The target is the carrier domain of the L-2-aminoadipate reductase large subunit from Candida glabrata.

Target sequence: SEFNQQEREIRDLWLECLPTKPTSISPEDSFFDLGGHSILATKMIFTVKKQLNVELPLGTIFKYPTIKAFAAEVSRLK

Starting antibody Fv, numbered sequentially along each chain: VH: QVQLQQPGTELVNPGASLKMSCKTSGYSPPPYFIHWVKQTPGQGLEWIGAIIFDYGYASYSQKFKGKATLTTDTSSSTAYMQLSSLTSEDSAVYYCAREEITYLAYWGQGTSVTVSS VL: QIVLTQSPSSLAVSVGEKVTLSCKSSQSLFDKELDKNGLAWYQQKSGRSPKLLLHWASTRESGVPDRFTGSGSGTDFTLTISSVKAEDLAVYYCQQYYANPLTFGGGTKLEIK

Computed backbone of the complex, before any changes:
């Protein structure tokens, strides 16, 4: 699968945050299937605010849990 | 008002398996984790694990791997925990609880499990 | 895993007294990115499920009386009841959600003389 620019930014943030580095990752992979949990999800939302200057509700990762869906929501709010 | 409904009492034989339910109501988006907690008089509160309702991802305490299995049924808004190979050590009150993002804000009333000897 | 040690294990006080309950963590619960401590306090009355009192160490849940206050950061946390009422008879637990596995303290039993 091919990543667009926003998806690559999200992928890189997720890879730094996740407790286990997956050997492969695609835009359709879920944060939670990759080993994420609630506190990491919360940290991801604040990291997006800090690094990408986008304010997201704390629940966003639960509603849009794949790289593709999450990145699309980030792009929509820029 | 989120509510978690659990059966009150389960009486089971040693060596059996038990699948207990946690029916949720008052749910509103987004999806959430349901946590399971064991309480015994001498050992207090022990976290068993958690499962994310819509995606079925489950995380377990090391102590309960192989003992507990968490599942969900989204169509009935019910989370389940199955305990296998029951012994008297499994006699306890088992709570389900729903997090408000990161902390356990909503608790069921608990299922009291007695493993007869 | 993170061990939470609560003290005292029990105490008995008179109505109107101030009490301070301790929870000490084997490692820091402070998250620099969130600027918050991943610690909650619960009250459990006999025969009932735990009730959340405080989250993020010091934030009171809606409906919790202001006589309950939480303080501390890092590894040392306290729950203070400024003027105990008879209805405060319960076991009080701290719980960390900084890291999996989630862990609870052993509890402090508060009795009213």

All structures and outcomes described here are computed predictions; none has been measured.

## Variant 1: VH E99L

The predicted effect of VH E99L is to reduce target engagement relative to the incumbent, here the starting design. Glu99, in CDR-H3, forms a hydrogen bond with target Ser38. A leucine side chain cannot make this bond, which may explain why the variant has no reliably modelled binding mode. Glu99 is retained.

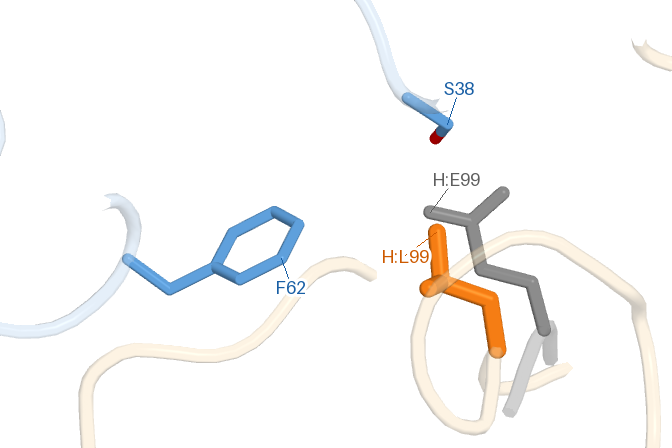
VH E99L, with the old side chain in gray, the new one in orange, and target Ser38 and Phe62 in blue. Only one of the repeated predictions is pictured each time, with dashes for its possible hydrogen bonds; the text goes by what most predictions agree on, which may be fewer bonds.

## Variant 2: VH T102H

With VH T102H, the binder is predicted to hold the target less firmly. Thr102 of CDR-H3 rests against target Ser38 and Ile39, whereas the histidine variant cannot be placed on the target with confidence. The imidazole ring is probably too bulky for a position so close to the helix. The substitution is dropped.

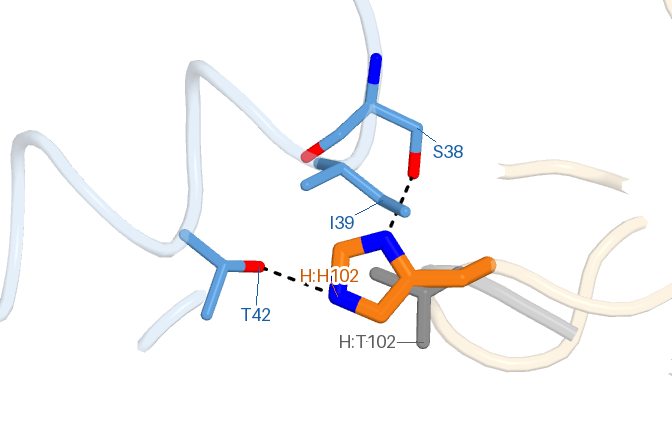
VH T102H beside target Ser38, Ile39 and Thr42.

## Variant 3: VH I101V and VL E33I

For VH I101V combined with VL E33I, predicted affinity is improved over the incumbent. In CDR-H3, Ile101 makes a backbone hydrogen bond to target Ser38, while Val101 instead lies against target Leu58. In CDR-L1, Glu33 only grazes target Phe46 and Thr47, while Ile33 packs against target Lys43, plausibly along the aliphatic part of its side chain.

Added nonpolar contact could account for the gain, although neither substitution can be credited alone. Both pass into the new incumbent.

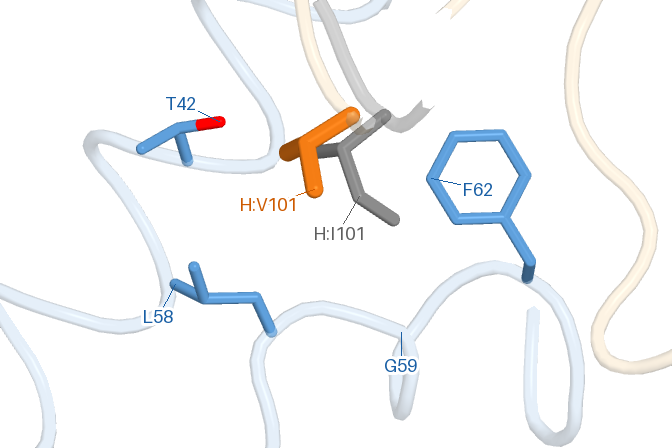
VH I101V with target Thr42, Leu58, Gly59 and Phe62.

## Variant 4: VH P30T

What VH P30T does to predicted binding is leave it about the same. Pro30, in CDR-H1, has no persistent contact with the target, and Thr30 reaches target Lys63. That contact appears to add little in this background, and the incumbent is unchanged.

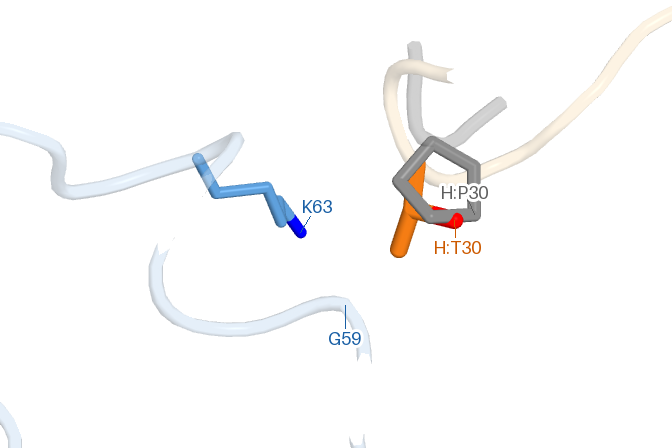
VH P30T near target Gly59 and Lys63.

## Variant 5: VH P31T

VH P31T leaves the Fv a weaker predicted binder. Both proline and threonine at this CDR-H1 position sit against target Phe62, so the contacts do not explain the loss. The proline ring may help to hold the loop in shape or offer a better nonpolar surface to the aromatic ring. VH Pro31 stays.

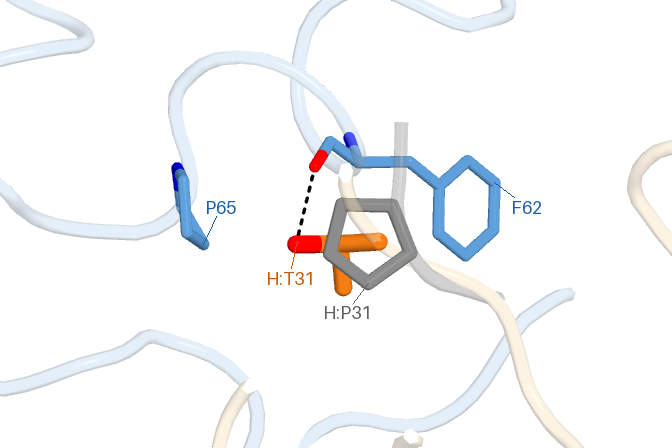
VH P31T with target Phe62 and Pro65, the old binder superimposed on the new pose.

## Variant 6: VL I33L

Once VL I33L is introduced, the Fv is expected to become a weaker binder. Ile33 of CDR-L1 contacts target Lys43, but with leucine the arrangement of the complex is uncertain. Because the two residues are isomers of similar hydrophobicity, the difference suggests a preference for shape, perhaps for branching at the β-carbon. The incumbent keeps isoleucine.

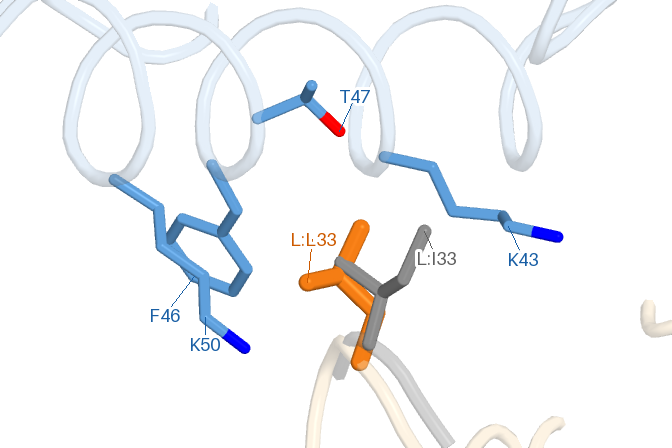
VL I33L with target Lys43, Phe46, Thr47 and Lys50.

## Variant 7: VL D31S

The computed effect of VL D31S is a large reduction in target engagement. Asp31, in CDR-L1, lies against target Lys43 and forms a salt bridge with it. No dependable pose emerges for the serine variant. Serine is small and polar but uncharged, so the result suggests that charge pairing with this lysine is an important anchor. VL Asp31 is retained.

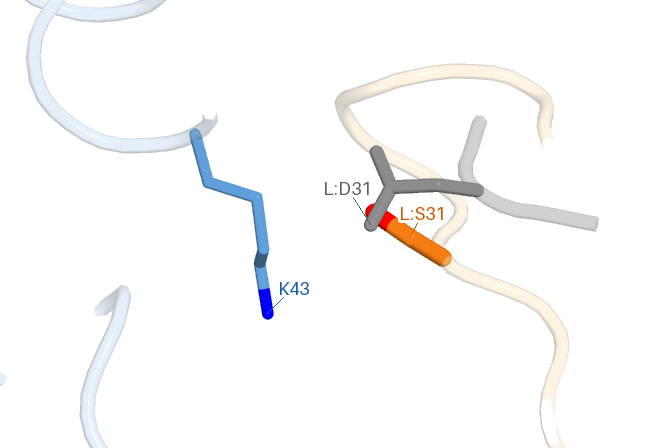
VL D31S beside target Lys43.

## Variant 8: VH Y32F, V101K and T102S

With VH Y32F, V101K and T102S together, the binder is predicted to hold the target far less firmly. In the incumbent, Tyr32 of CDR-H1 contacts target Phe62. In CDR-H3, Val101 meets target Leu58, and Thr102 meets target Ser38 and Ile39. The variant's placement is too uncertain for new contacts to be assigned.

Lysine brings a long, charged side chain to a nonpolar patch, serine gives up a methyl group, and phenylalanine lacks the tyrosine hydroxyl. Any of these could contribute, and none is carried forward.

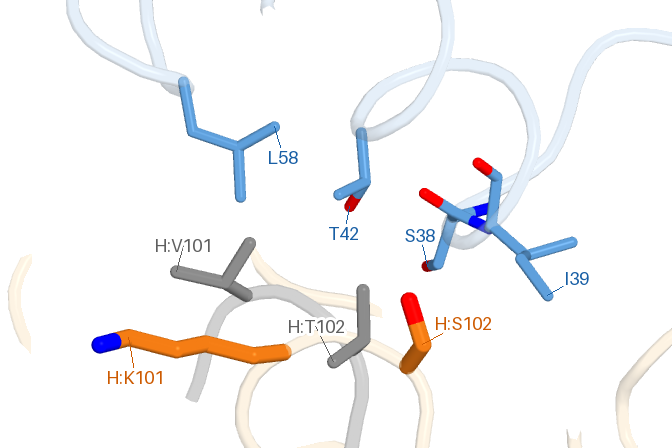
VH T102S and V101K with target Ser38, Ile39, Thr42 and Leu58.

## Variant 9: VH T102P

For VH T102P, computed affinity is improved over the incumbent. Proline occupies the same CDR-H3 position against target Ser38 and Ile39 as threonine, and the neighbouring VH Val101 gains contact with target Phe62.

The threonine hydroxyl thus seems dispensable. Proline is more compact than the histidine of variant 2 and restricts the backbone, which may hold the loop in a shape that suits this surface. The variant becomes the incumbent.

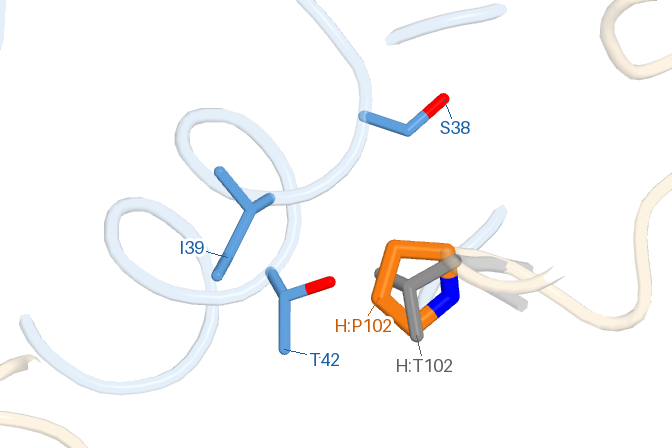
VH T102P with target Ser38, Ile39 and Thr42.

## Variant 10: VL L34F

What VL L34F does to modelled binding is weaken it greatly. Leu34 of CDR-L1 nestles among target Ile39, Thr42, Lys43 and Phe46, along one face of a helix. With phenylalanine, no convincing complex is obtained. Both side chains are hydrophobic, so the likely difficulty is fitting a larger, flat ring into a site that suits leucine. The substitution is discarded.

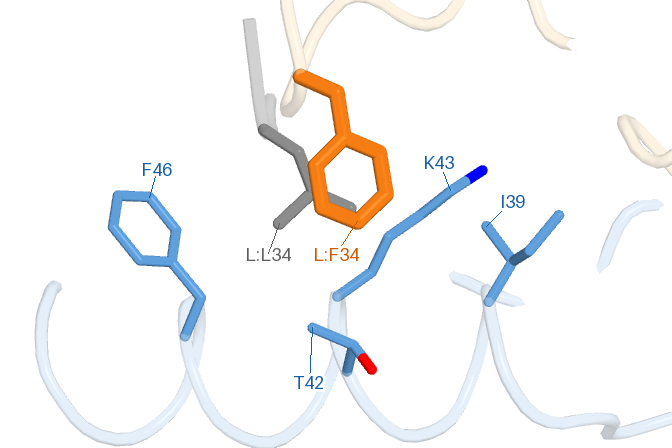
VL L34F with target Ile39, Thr42, Lys43 and Phe46.

## Variant 11: VH P30T

VH P30T, now made alongside the retained VH Pro102, leaves the Fv a stronger predicted binder. Pro30 again has no lasting target contact, but Thr30 here touches target Gly59 as well as Lys63. Its CDR-H1 neighbour Pro31 also picks up contacts with target Phe62 and Lys63.

The same substitution is roughly neutral in variant 4, and the backgrounds differ only by VH T102P. This suggests that the shape of CDR-H3 influences how well CDR-H1 can settle on the target. VH Thr30 joins the incumbent.

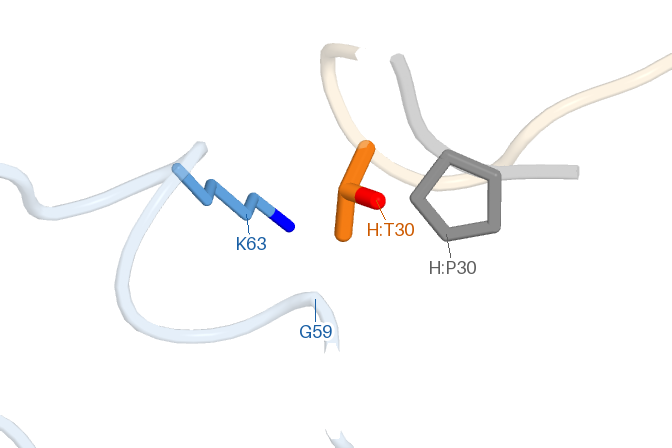
VH P30T with target Gly59 and Lys63.

## Variant 12: VH Y32F, VH E99S and VL K36L

Once VH Y32F, VH E99S and VL K36L are introduced, the Fv is predicted to become a much weaker binder. VH Tyr32 brushes target Phe62 and VH Glu99 hydrogen-bonds to target Ser38, whereas neither replacement keeps a stable contact. VL position 36, in CDR-L1, has none before or after.

The binder also shifts on the target. In CDR-H2, Tyr55 gains packing with target Phe62 and Lys63, and Tyr57 with target Pro65. Meanwhile VH Thr30, Pro31 and Val101 lose their contacts with target Gly59, Lys63 and Phe62, respectively. Loss of the glutamate hydrogen bond is a plausible cause, consistent with variant 1, but is not isolated here. The incumbent stands.

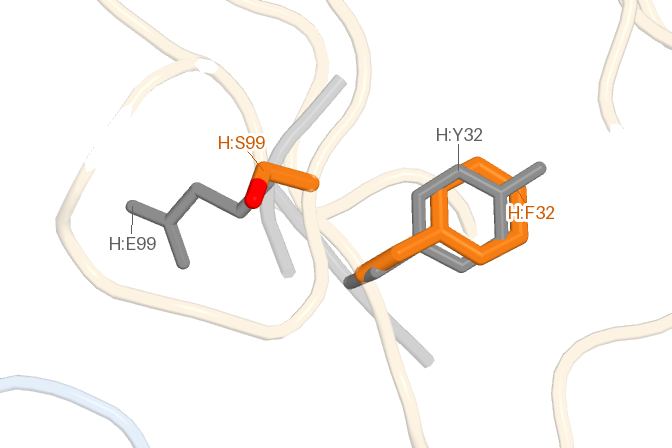
VH E99S and Y32F, with the old binder superimposed on the new pose and no target residue near enough to be drawn.

## Variant 13: VH P102S, VL D31Y and VL I33Y

The joint effect of VH P102S, VL D31Y and VL I33Y is a sharp reduction in predicted target engagement. In the incumbent, VH Pro102 rests on target Ser38 and Ile39, VL Asp31 pairs with target Lys43, and VL Ile33 contacts that lysine and target Phe46. The variant has no well-defined bound position.

Removal of the salt bridge could be sufficient, given variant 7, though crowding by the tyrosines and a more flexible CDR-H3 may add to the loss. All three substitutions are dropped.

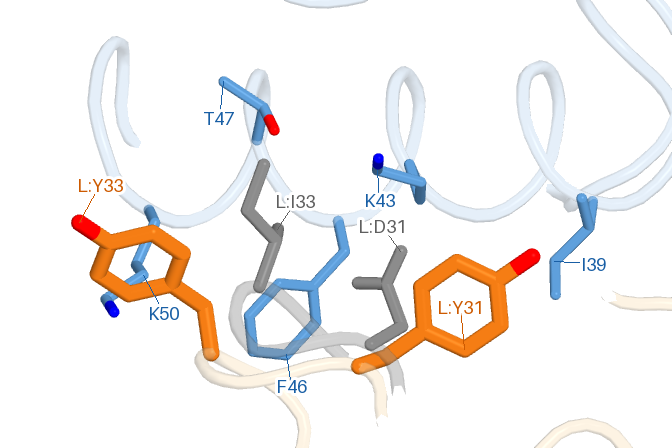
VL I33Y and D31Y with target Ile39, Lys43, Phe46, Thr47 and Lys50, the variant superimposed on the earlier design's pose.

## Variant 14: VH V101G, VL I33Y and VL Y97N

With VH V101G, VL I33Y and VL Y97N, the binder is expected to hold the target much less firmly. Beforehand, VH Val101 contacts target Phe62, VL Ile33 contacts target Lys43 and Phe46, and Tyr97 of CDR-L3 contacts target Ile39. Afterwards, the interface cannot be modelled reliably.

Glycine and asparagine remove nonpolar surface, while tyrosine adds bulk where even leucine is disfavored. Their contributions cannot be separated, and the incumbent is kept.

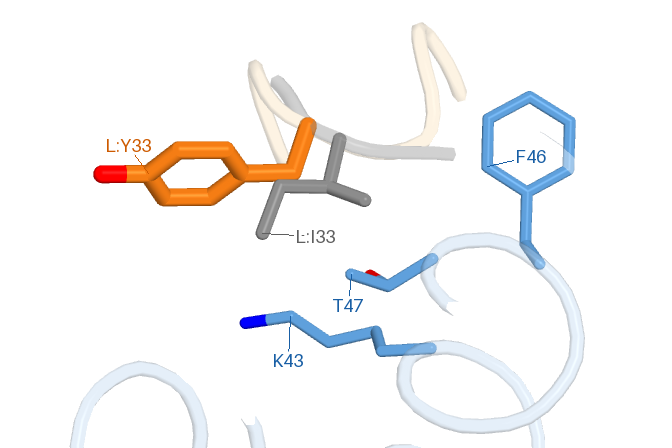
VL I33Y with target Lys43, Phe46 and Thr47, the variant superimposed on the earlier design's pose.

## Variant 15: VH Y32D and F33V

For VH Y32D with VH F33V, predicted affinity is diminished versus the incumbent. In CDR-H1, the marginal contact between Tyr32 and target Phe62 lapses with aspartate. VH Phe33 spans target Phe32 and Phe62, whereas valine reaches only the latter. Nearby, VH Thr30 loses target Gly59, and VH Pro31 exchanges target Lys63 for Gly59.

An aromatic ring probably bridges the two target phenylalanines better than valine can, but the added charge may also matter. Neither substitution is kept.

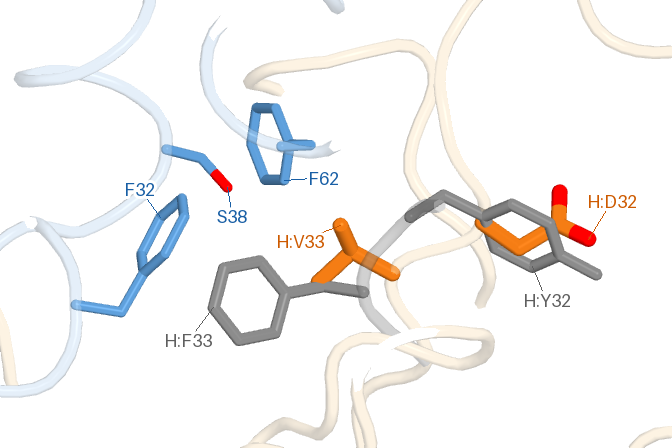
VH F33V and Y32D with target Phe32, Ser38 and Phe62.

## Variant 16: VH T30Y, VH V101I and VL I33V

What VH T30Y, VH V101I and VL I33V together do to predicted binding is strengthen it. VH Tyr30 keeps the threonine's contacts with target Gly59 and Lys63 and extends to Pro57 and Thr60. VH Ile101 reaches target Leu58 in addition to the Phe62 that valine touches. VL Val33 stays against target Lys43 but gives up the isoleucine's contact with target Phe46.

Broader coverage of the target from Pro57 to Lys63 may underlie the gain, although no single substitution is isolated. All three are carried forward.

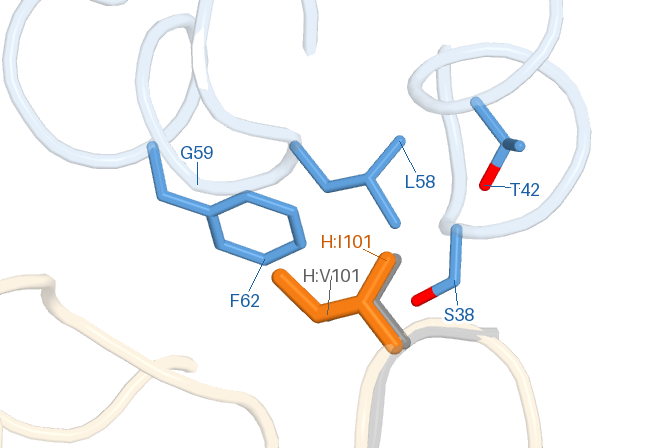
VH V101I with target Ser38, Thr42, Leu58, Gly59 and Phe62.

## Final design and target preferences

Variant 16 is the best of the series and is predicted to bind far better than the starting design. It differs from the start by VH P30Y, VH T102P and VL E33V, since VH position 101 has returned to isoleucine.

Final sequence: VH: QVQLQQPGTELVNPGASLKMSCKTSGYSPYPYFIHWVKQTPGQGLEWIGAIIFDYGYASYSQKFKGKATLTTDTSSSTAYMQLSSLTSEDSAVYYCAREEIPYLAYWGQGTSVTVSS VL: QIVLTQSPSSLAVSVGEKVTLSCKSSQSLFDKVLDKNGLAWYQQKSGRSPKLLLHWASTRESGVPDRFTGSGSGTDFTLTISSVKAEDLAVYYCQQYYANPLTFGGGTKLEIK

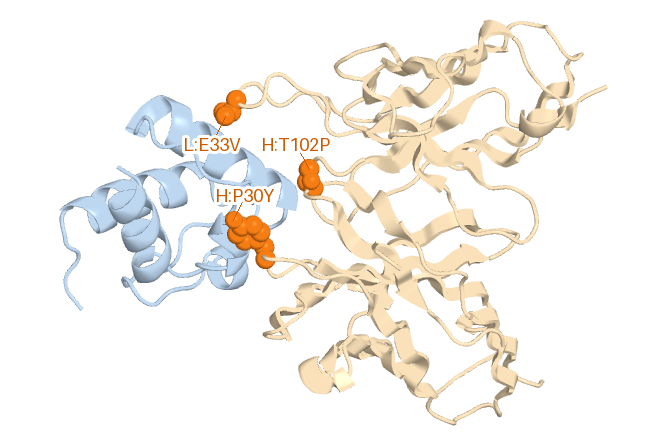
The final complex, with the target in pale blue, the binder in pale orange and the side chains that differ from the start as orange spheres.

The final interface is modelled with confidence. Along the target helix bearing Ser38 to Phe46, the predictions favor two acidic anchors: VH Glu99 for the hydrogen bond to Ser38, and VL Asp31 for the salt bridge to Lys43. Around them they favor closely fitting nonpolar side chains, namely proline at VH 102, leucine at VL 34 and a β-branched valine or isoleucine at VL 33. VL Trp56 and Tyr97 also cover target Ile39, and VL Asn100 meets target His37, though none of these is varied alone.

On the patch formed by target Phe32 and Pro57 to Lys63, the predictions favor broad aromatic and aliphatic packing from VH Tyr30, Pro31, Phe33 and an isoleucine or valine at VH 101. Except for Pro31, these preferences rest on combined substitutions. The unvaried VH Ile52, Tyr55 and Tyr57 complete this surface, with the tyrosines hydrogen-bonding to the backbone of target Phe62 and Phe32, respectively.

The predictions disfavor removing either acidic anchor, placing an aromatic ring at VH 102 or VL 34, and using leucine at VL 33 or threonine at VH 31. With less certainty, they also argue against lysine or glycine at VH 101, tyrosine at VL 33 and a smaller side chain at VH 33.